# Mutating a nanobody against an Escherichia coli pilin chaperone

The target is a putative periplasmic pilin chaperone from Escherichia coli.

Target sequence: MLHHHYWYLKQDKNTKIRINRVGGQLPIDRESLFILNIAALPAQEQNSQLKNENQLQVAVRNRMKIFYRPETLSGNPLDAYQQLRWSRNNEAVTVFNPTPWYVTLYNLSIDGKSINGGMVAPFSHRQQDWCQRQGYCEINWQTLDLYNNALPVWSVKLNVLQNNAMGAVAIHG

Starting nanobody, numbered sequentially rather than by an antibody scheme: QVQLQESGGGLVQPGGSLRLSCAASGSISSLDSVGWYRQPPGKQREWVATIFRTGITFYADSVKGRFAISRDNAKNTVYLQMNDLKPEDTAVYYCNAGWGTITSWGQGTQVTVSS

In silico complex, binder last:
């Protein structure tokens, strides 16, 4: 159930938000992802003399990812981005995440061109027409740790028809 | 809901072969993927192989070239052909199927590779 809560935020003040899991069964074999949306709405202006000024009204939205990680999971989630598997059929690239953790494809690039990588869910795949050239296609990616530090670059080269490729750490990344 | 039953495990000599079956109570053609996982003694469950609805397959490095995953939609069954078995392949093998956040696991079948 979606709940909307409003806080009046004053300068130099902090507000705590408590998040409780209320009911429902979540899988114990994988992470679950939730999105918390927090919108900062500007206060309504009381001074009508400002009508002659251009005024931008912007609702600032903060989207925070919340991961539920069952205690039954073991291993290091930061190693999961190394375990991705890749296949290519012409332009189409399939990336498979065989791990129980979400993997963020940070700084994803295709033949040196940066693109928005998104995430690959646990035990799931994505297919995108990422490789537009006839020769091999080079894919580079990183992931982020809990402090938003980028981990080492990993790379894979995919021939036009390539199955089950695994990346390797990039030497000069 | 899809319910899964593994079969085909047993005791085999090193270098031998086994074929595991994962029989489904519902149509497997509607699932995004069906995969095999294994839990060796005293270790965490690890991924082995996956076949997607499109027929695309993926394998863990430790089994690549020795194991083959396949599906027979008419029989609602996914197979894992295991060749050139080694003692480190000893584990309980589980199949897993689902879509989105809903998944089913089978109860597992024991594979033991020993002389």
């Amino acid at each position: 159930m979606l709940h909307h809560h409003y806080w009046y935020l004053k300068q130099d003040k902090n507000t705590k938000i408590r998040i409780n899991r209320v009911g429902g069964q979540l899988p114990i074999d994988r992470e679950s992802l939730f999105i918390l949306n927090i919108a900062a709405l500007p206060a309504q202006e009381q001074n009508s003399q400002l009508k002659n000024e251009n005024q931008l009204q912007v609702a600032v939205r903060n989207r925070m990812k919340i991961f539920y990680r069952p205690e039954t999971l073991s291993g290091n989630p930061l190693d999961a981005y190394q375990q991705l598997r890749w296949s290519r059929n012409n332009e189409a690239v399939t990336v498979f995440n065989p791990t129980p953790w979400y993997v963020t494809l940070y700084n994803l690039s295709i033949d040196g061109k940066s693109i928005n990588g998104g995430m690959v869910a646990p035990f799931s795949h994505r297919q995108q027409d990422w490789c537009q050239r006839q020769g091999y296609c080079e894919i580079n990616w990183q992931t982020l740790d809990l402090y938003n530090n980028a981990l080492p670059v990993w790379s894979v080269k995919l021939n036009v028809l390539q199955n089950n490729a695994m990346g390797a750490v990039a030497i000069h990344g | 809901q899809v319910q899964l039953q593994e079969s085909g495990g047993g005791l085999v000599q090193p270098g031998g072969s086994l074929r595991l079956s994962c029989a489904a109570s519902g149509s497997i053609s509607s699932l995004d993927s069906v995969g095999w996982y294994r839990q060796p003694p005293g270790k965490q469950r690890e991924w082995v192989a996956t076949i997607f609805r499109t027929g695309i397959t993926f394998y863990a490095d430790s089994v690549k070239g020795r194991f083959a995953i396949s599906r027979d939609n008419a029989k609602n069954t996914v197979y894992l052909q295991m060749n050139d078995l080694k003692p480190e392949d000893t584990a309980v093998y589980y199949c897993n199927a689902g879509w989105g956040t809903i998944t089913s696991w089978g109860q597992g079948t024991q594979v033991t590779v020993s002389s």

All structures and outcomes here are computed, not measured, so experiments could show something different.

## F52L

The binder's Phe52, in CDR2, packs against the target's Phe96 and His125. The F52L variant is predicted to engage the target far more strongly than the starting nanobody, and it becomes the working design.

Leu52 keeps His125 but lets go of Phe96, and the binder's Thr103 stops packing against the target's Arg30. Lost contacts alone do not explain a gain, but a compact aliphatic side chain may fit here more easily than a rigid ring.

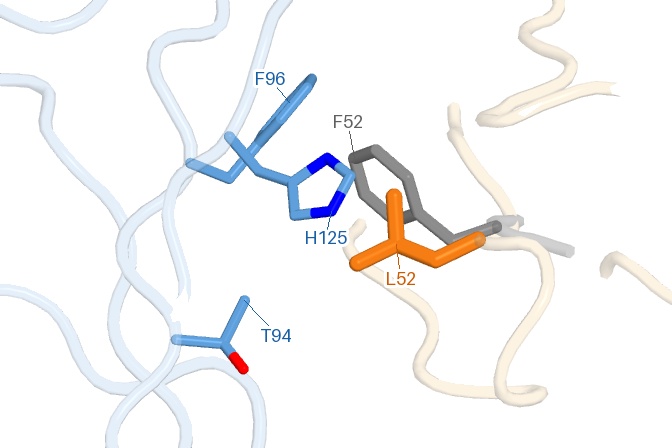
F52L near Thr94, Phe96 and His125, with the old side chain gray, the new one orange and target residues blue. Throughout, dashed lines are the polar contacts of just the one model drawn; the description keeps to bonds found in a majority of the models.

## D32N

Asp32, in the binder's CDR1, only grazes the target's His125. If D32N goes ahead, the working design is expected to be roughly matched, so Asp32 stays. The neutral Asn is just as marginal a contact, suggesting that the charge matters little.

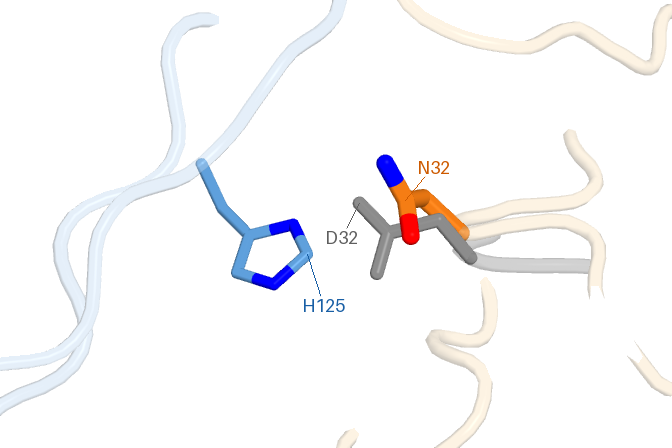
D32N beside the target's His125.

## D32S

This mutation shortens the same lightly touching aspartate. With D32S, engagement is likely to be preserved, and the working design is unchanged. Ser also just brushes His125, so position 32 seems too peripheral to distinguish these polar residues.

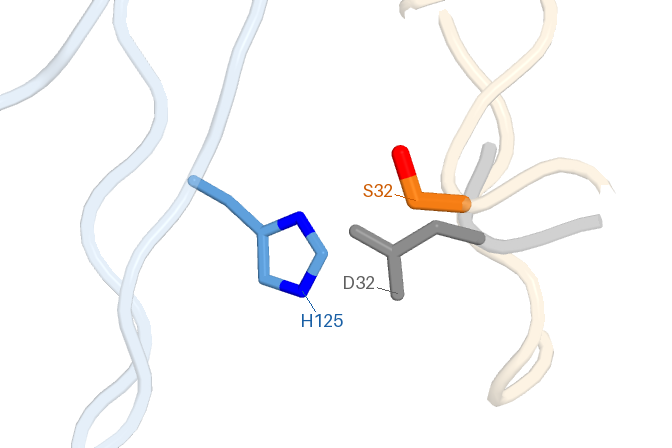
D32S beside the target's His125.

## T50N

The binder's Thr50, in CDR2, rests against the target's Phe96. In the T50N variant, predicted recognition is about equal to that of the working design, which keeps Thr50.

Asn still packs on Phe96. Elsewhere, the binder's Tyr37 gains a hydrogen bond to the target's Pro98 backbone, and Thr103 returns to Arg30. Added contacts evidently need not mean a better prediction.

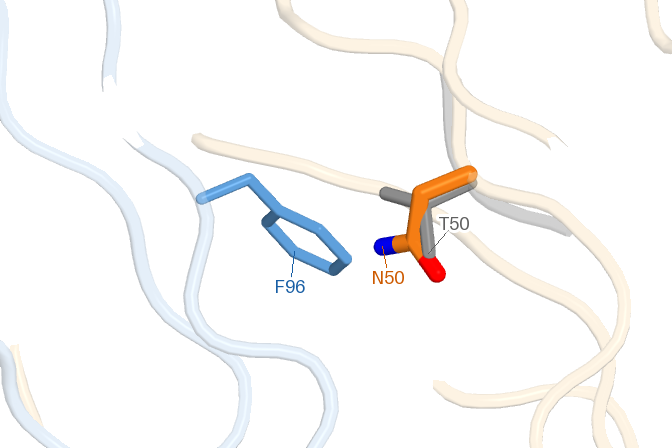
T50N against the target's Phe96.

## T54S and T103I

The binder's Thr54, in CDR2, has no steady target contact, while Thr103, in CDR3, skims the target's Pro27, Asp29 and Arg30. The double variant is predicted to engage more strongly than the working design, and both mutations are carried forward.

Ser54 remains without a steady partner, while Ile103 packs against the target's Gln25. The extra nonpolar surface could help, but neither mutation is tested alone, so the credit belongs to the pair.

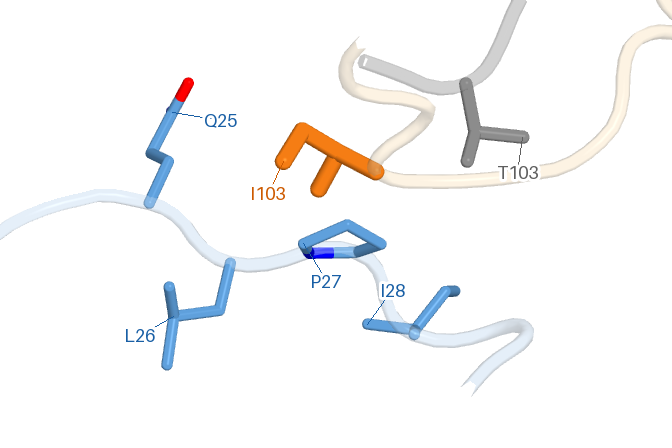
T103I near the target's Gln25, Leu26, Pro27 and Ile28, with the old binder laid onto the new pose.

## T101S

Thr101, in the binder's CDR3, makes no lasting contact with the target. T101S is expected to match the working design and is not adopted. Ser finds no partner either, so the missing methyl group probably has little to do at the interface.

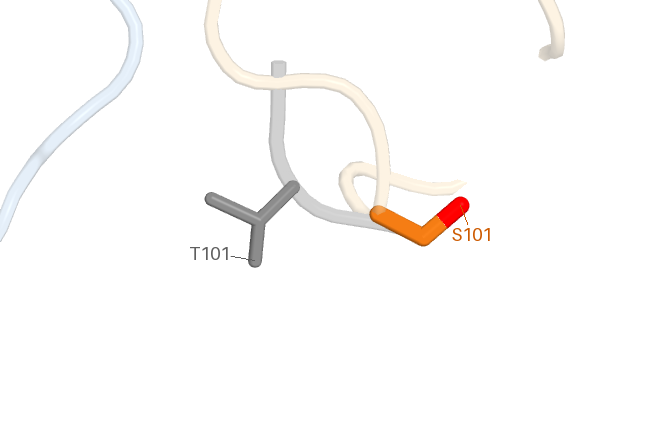
T101S, with the old binder laid onto the new pose and no target residue near enough to draw.

## T57I

The binder's Thr57, in CDR2, lies just within reach of the target's Asn164. If the binder takes on T57I, its predicted engagement is enhanced, and the mutation joins the working design.

Ile57 is still barely in contact, but the pose shifts. The binder's Tyr37 now hydrogen-bonds to the target's Pro98 backbone, and the backbone of Thr101 bonds to the target's Arg30. The binder's Gln44 trades its hydrogen bond with the target's Ser74 for packing, and Phe58 leaves the target's Thr94. The benefit may come from this reseating, although the local contacts do not reveal its cause.

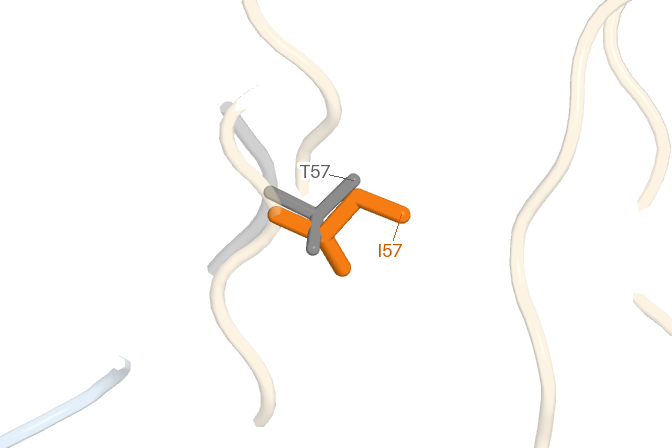
T57I, with no target residue near enough to draw.

## I102G

Ile102, in the binder's CDR3, brushes the target's Arg30. In the I102G variant, computed recognition is about equal to that of the working design, so Ile102 remains. Gly keeps the same faint contact, implying that the side chain contributes little.

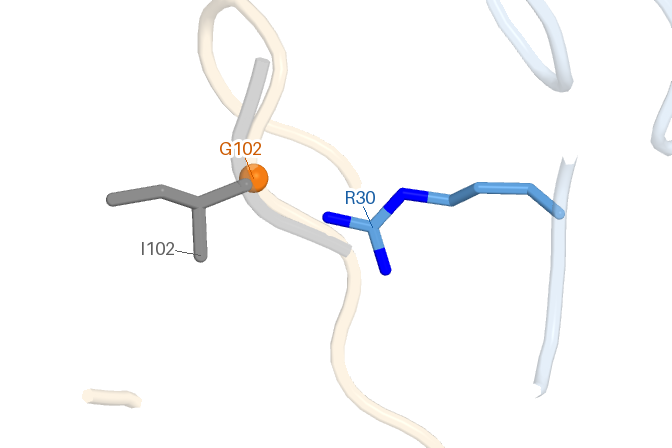
I102G near the target's Arg30.

## F58L

The binder's Phe58, in CDR2, spreads across the target's Arg85, Trp86, Ser87, Phe96 and Asn164. The F58L variant is predicted to engage about as strongly as the working design, which retains Phe58.

Leu58 holds on to only Phe96 and Asn164. However, the binder's Leu52 now reaches Phe96, and its Ile56 packs on Ser87. These hydrophobic neighbors may make up for the missing ring.

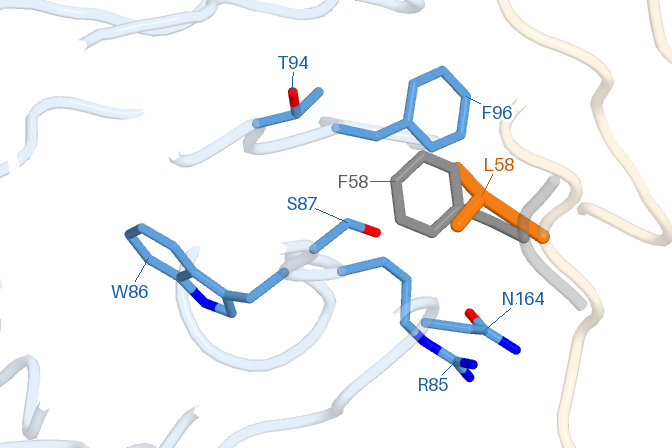
F58L among the target's Arg85, Trp86, Ser87, Thr94, Phe96 and Asn164.

## L52M

The binder's Leu52 packs against the target's His125. Set against L52M, the working design is predicted to remain the better binder, so Leu stays.

Met52 touches both His125 and Phe96, as Phe did. Gln44 regains its hydrogen bond to Ser74 and Phe58 returns to Thr94, but Thr101 loses its backbone bond to Arg30. Since Phe and Met both trail Leu, this position may prefer a shorter, branched side chain.

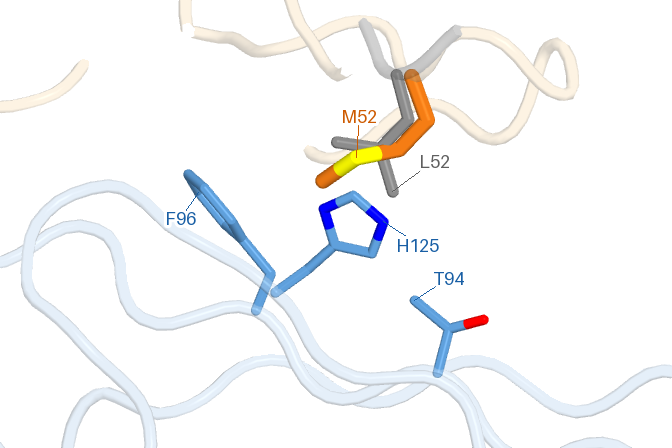
L52M near the target's Thr94, Phe96 and His125.

## L52M and F58W

Here the binder's Leu52, against His125, changes together with Phe58, which covers the target's Arg85 to Ser87, Phe96 and Asn164. With both mutations, engagement is likely to be impaired, and neither is kept.

Met52 packs on Thr94 and His125. Trp58 exchanges Trp86 for Thr94 and adds a hydrogen bond to Ser87, while the bond from Thr101 to Arg30 again disappears. L52M is unfavorable by itself, so Trp58 cannot be blamed, though it fails to rescue the variant.

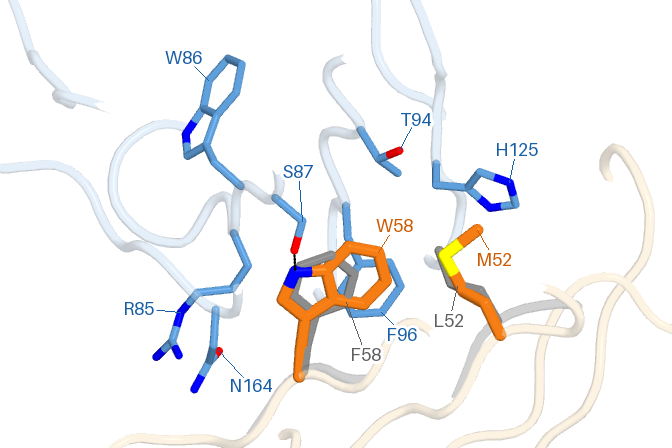
L52M and F58W among the target's Arg85, Trp86, Ser87, Thr94, Phe96, His125 and Asn164.

## T101Y

The binder's Thr101 bonds to the target's Arg30 through its backbone. In the T101Y variant, modelled recognition is level with that of the working design, and Thr101 stays. Tyr keeps the bond and adds no contact, consistent with a main-chain interaction that tolerates different side chains.

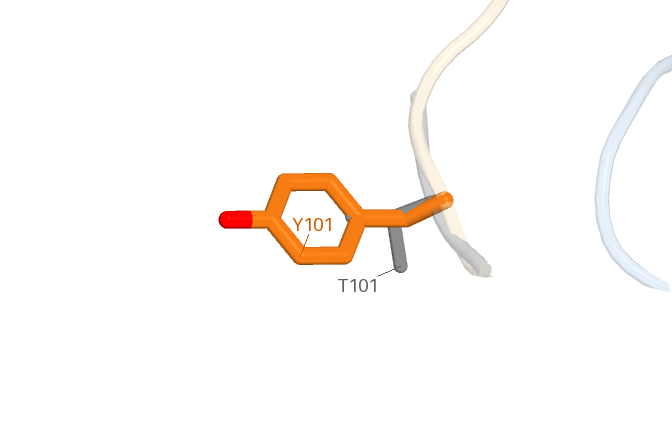
T101Y, with no target residue near enough to draw.

## Y59S and I103V

The backbone of the binder's Tyr59, in CDR2, hydrogen-bonds to the target's Arg85 and Asn164. In the current pose, Ile103 packs against the target's Arg30 and Phe123. This variant is predicted to engage about as strongly as the working design and is set aside.

Ser59 preserves the backbone bonds and adds a side-chain bond to Asn164, whereas Val103 only grazes Arg30. The binder's Phe58 picks up Thr94, and the Gly100 backbone bonds to the target's Ser124. Gains and losses may cancel, but the pair cannot be untangled.

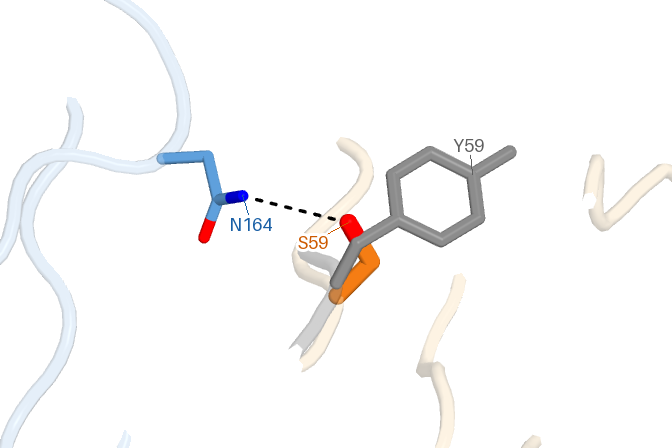
Y59S beside the target's Asn164.

## I102T

The binder's Ile102 sits at the fringe of the target's Arg30. I102T is expected to match the working design and is not carried forward. Thr touches Arg30 just as lightly, its hydroxyl apparently finding no use.

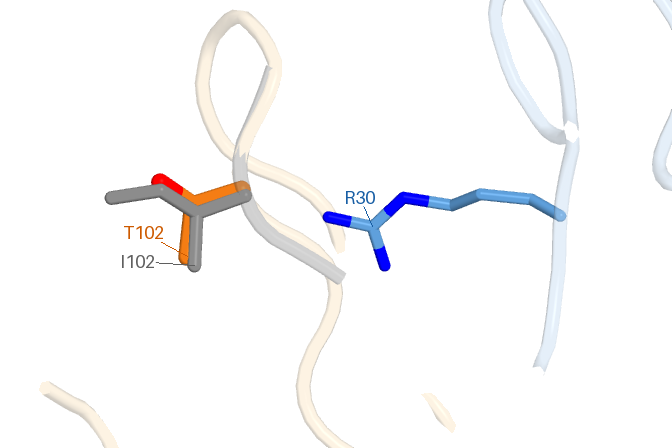
I102T near the target's Arg30.

## I102W

A bulky indole now replaces the same isoleucine at the edge of Arg30. With I102W, predicted engagement is preserved, and Ile102 is retained. Trp still only skims Arg30, although Gln44 recovers its hydrogen bond to Ser74. With Gly, Thr and Trp all tolerated, this side chain probably lies largely outside the interface.

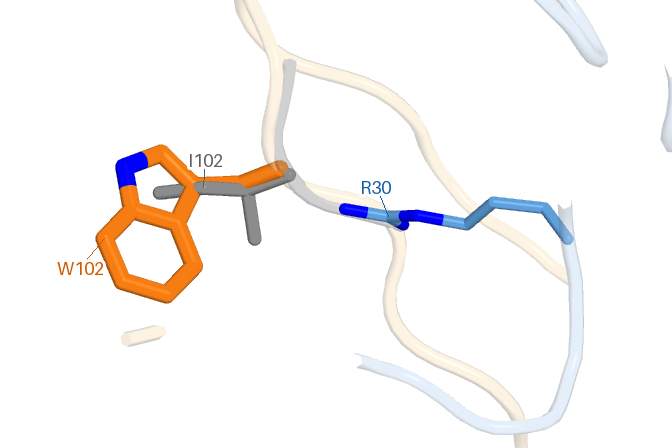
I102W near the target's Arg30.

## The resulting design

The best design overall carries F52L, T54S, T57I and T103I. It is predicted to bind far better than the starting nanobody, with a confidently modelled interface.

Final sequence: QVQLQESGGGLVQPGGSLRLSCAASGSISSLDSVGWYRQPPGKQREWVATILRSGIIFYADSVKGRFAISRDNAKNTVYLQMNDLKPEDTAVYYCNAGWGTIISWGQGTQVTVSS

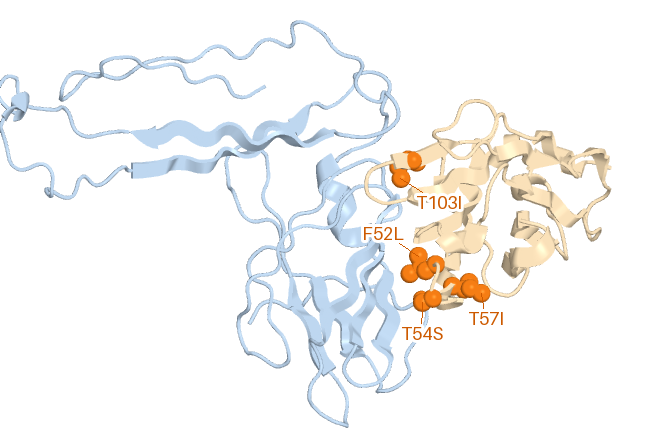
The final complex, with the target pale blue, the binder pale orange and side chains that differ from the start as orange spheres.

## What this target wants

The predictions favor hydrophobic cover over the target's strands. The binder's Trp47, Thr50 and Phe58 surround Phe96, Ile56 meets Thr94, and Leu52 meets His125. Position 52 shows the clearest preference: choose Leu and avoid Phe or Met. Position 58 accepts Phe or Leu, and position 50 Thr or Asn.

The binder's Tyr37, Ile103 and Trp105 cover the target's Phe123. Ile is favored at 57, apparently indirectly, and at 103, where the gain comes in company with Ser54.

Polar anchors complete the modelled interface. The binder's Asp61 forms a salt bridge with Arg85, Trp105 bonds to Asp29, and Tyr37 bonds to the Pro98 backbone, though none of these binder residues is varied. Positions 59 and 101 bond through their backbones and tolerate the replacements tried, as do the peripheral positions 32 and 102. Avoid choosing mutations merely because they add contacts, since the predictions here often leave those unrewarded.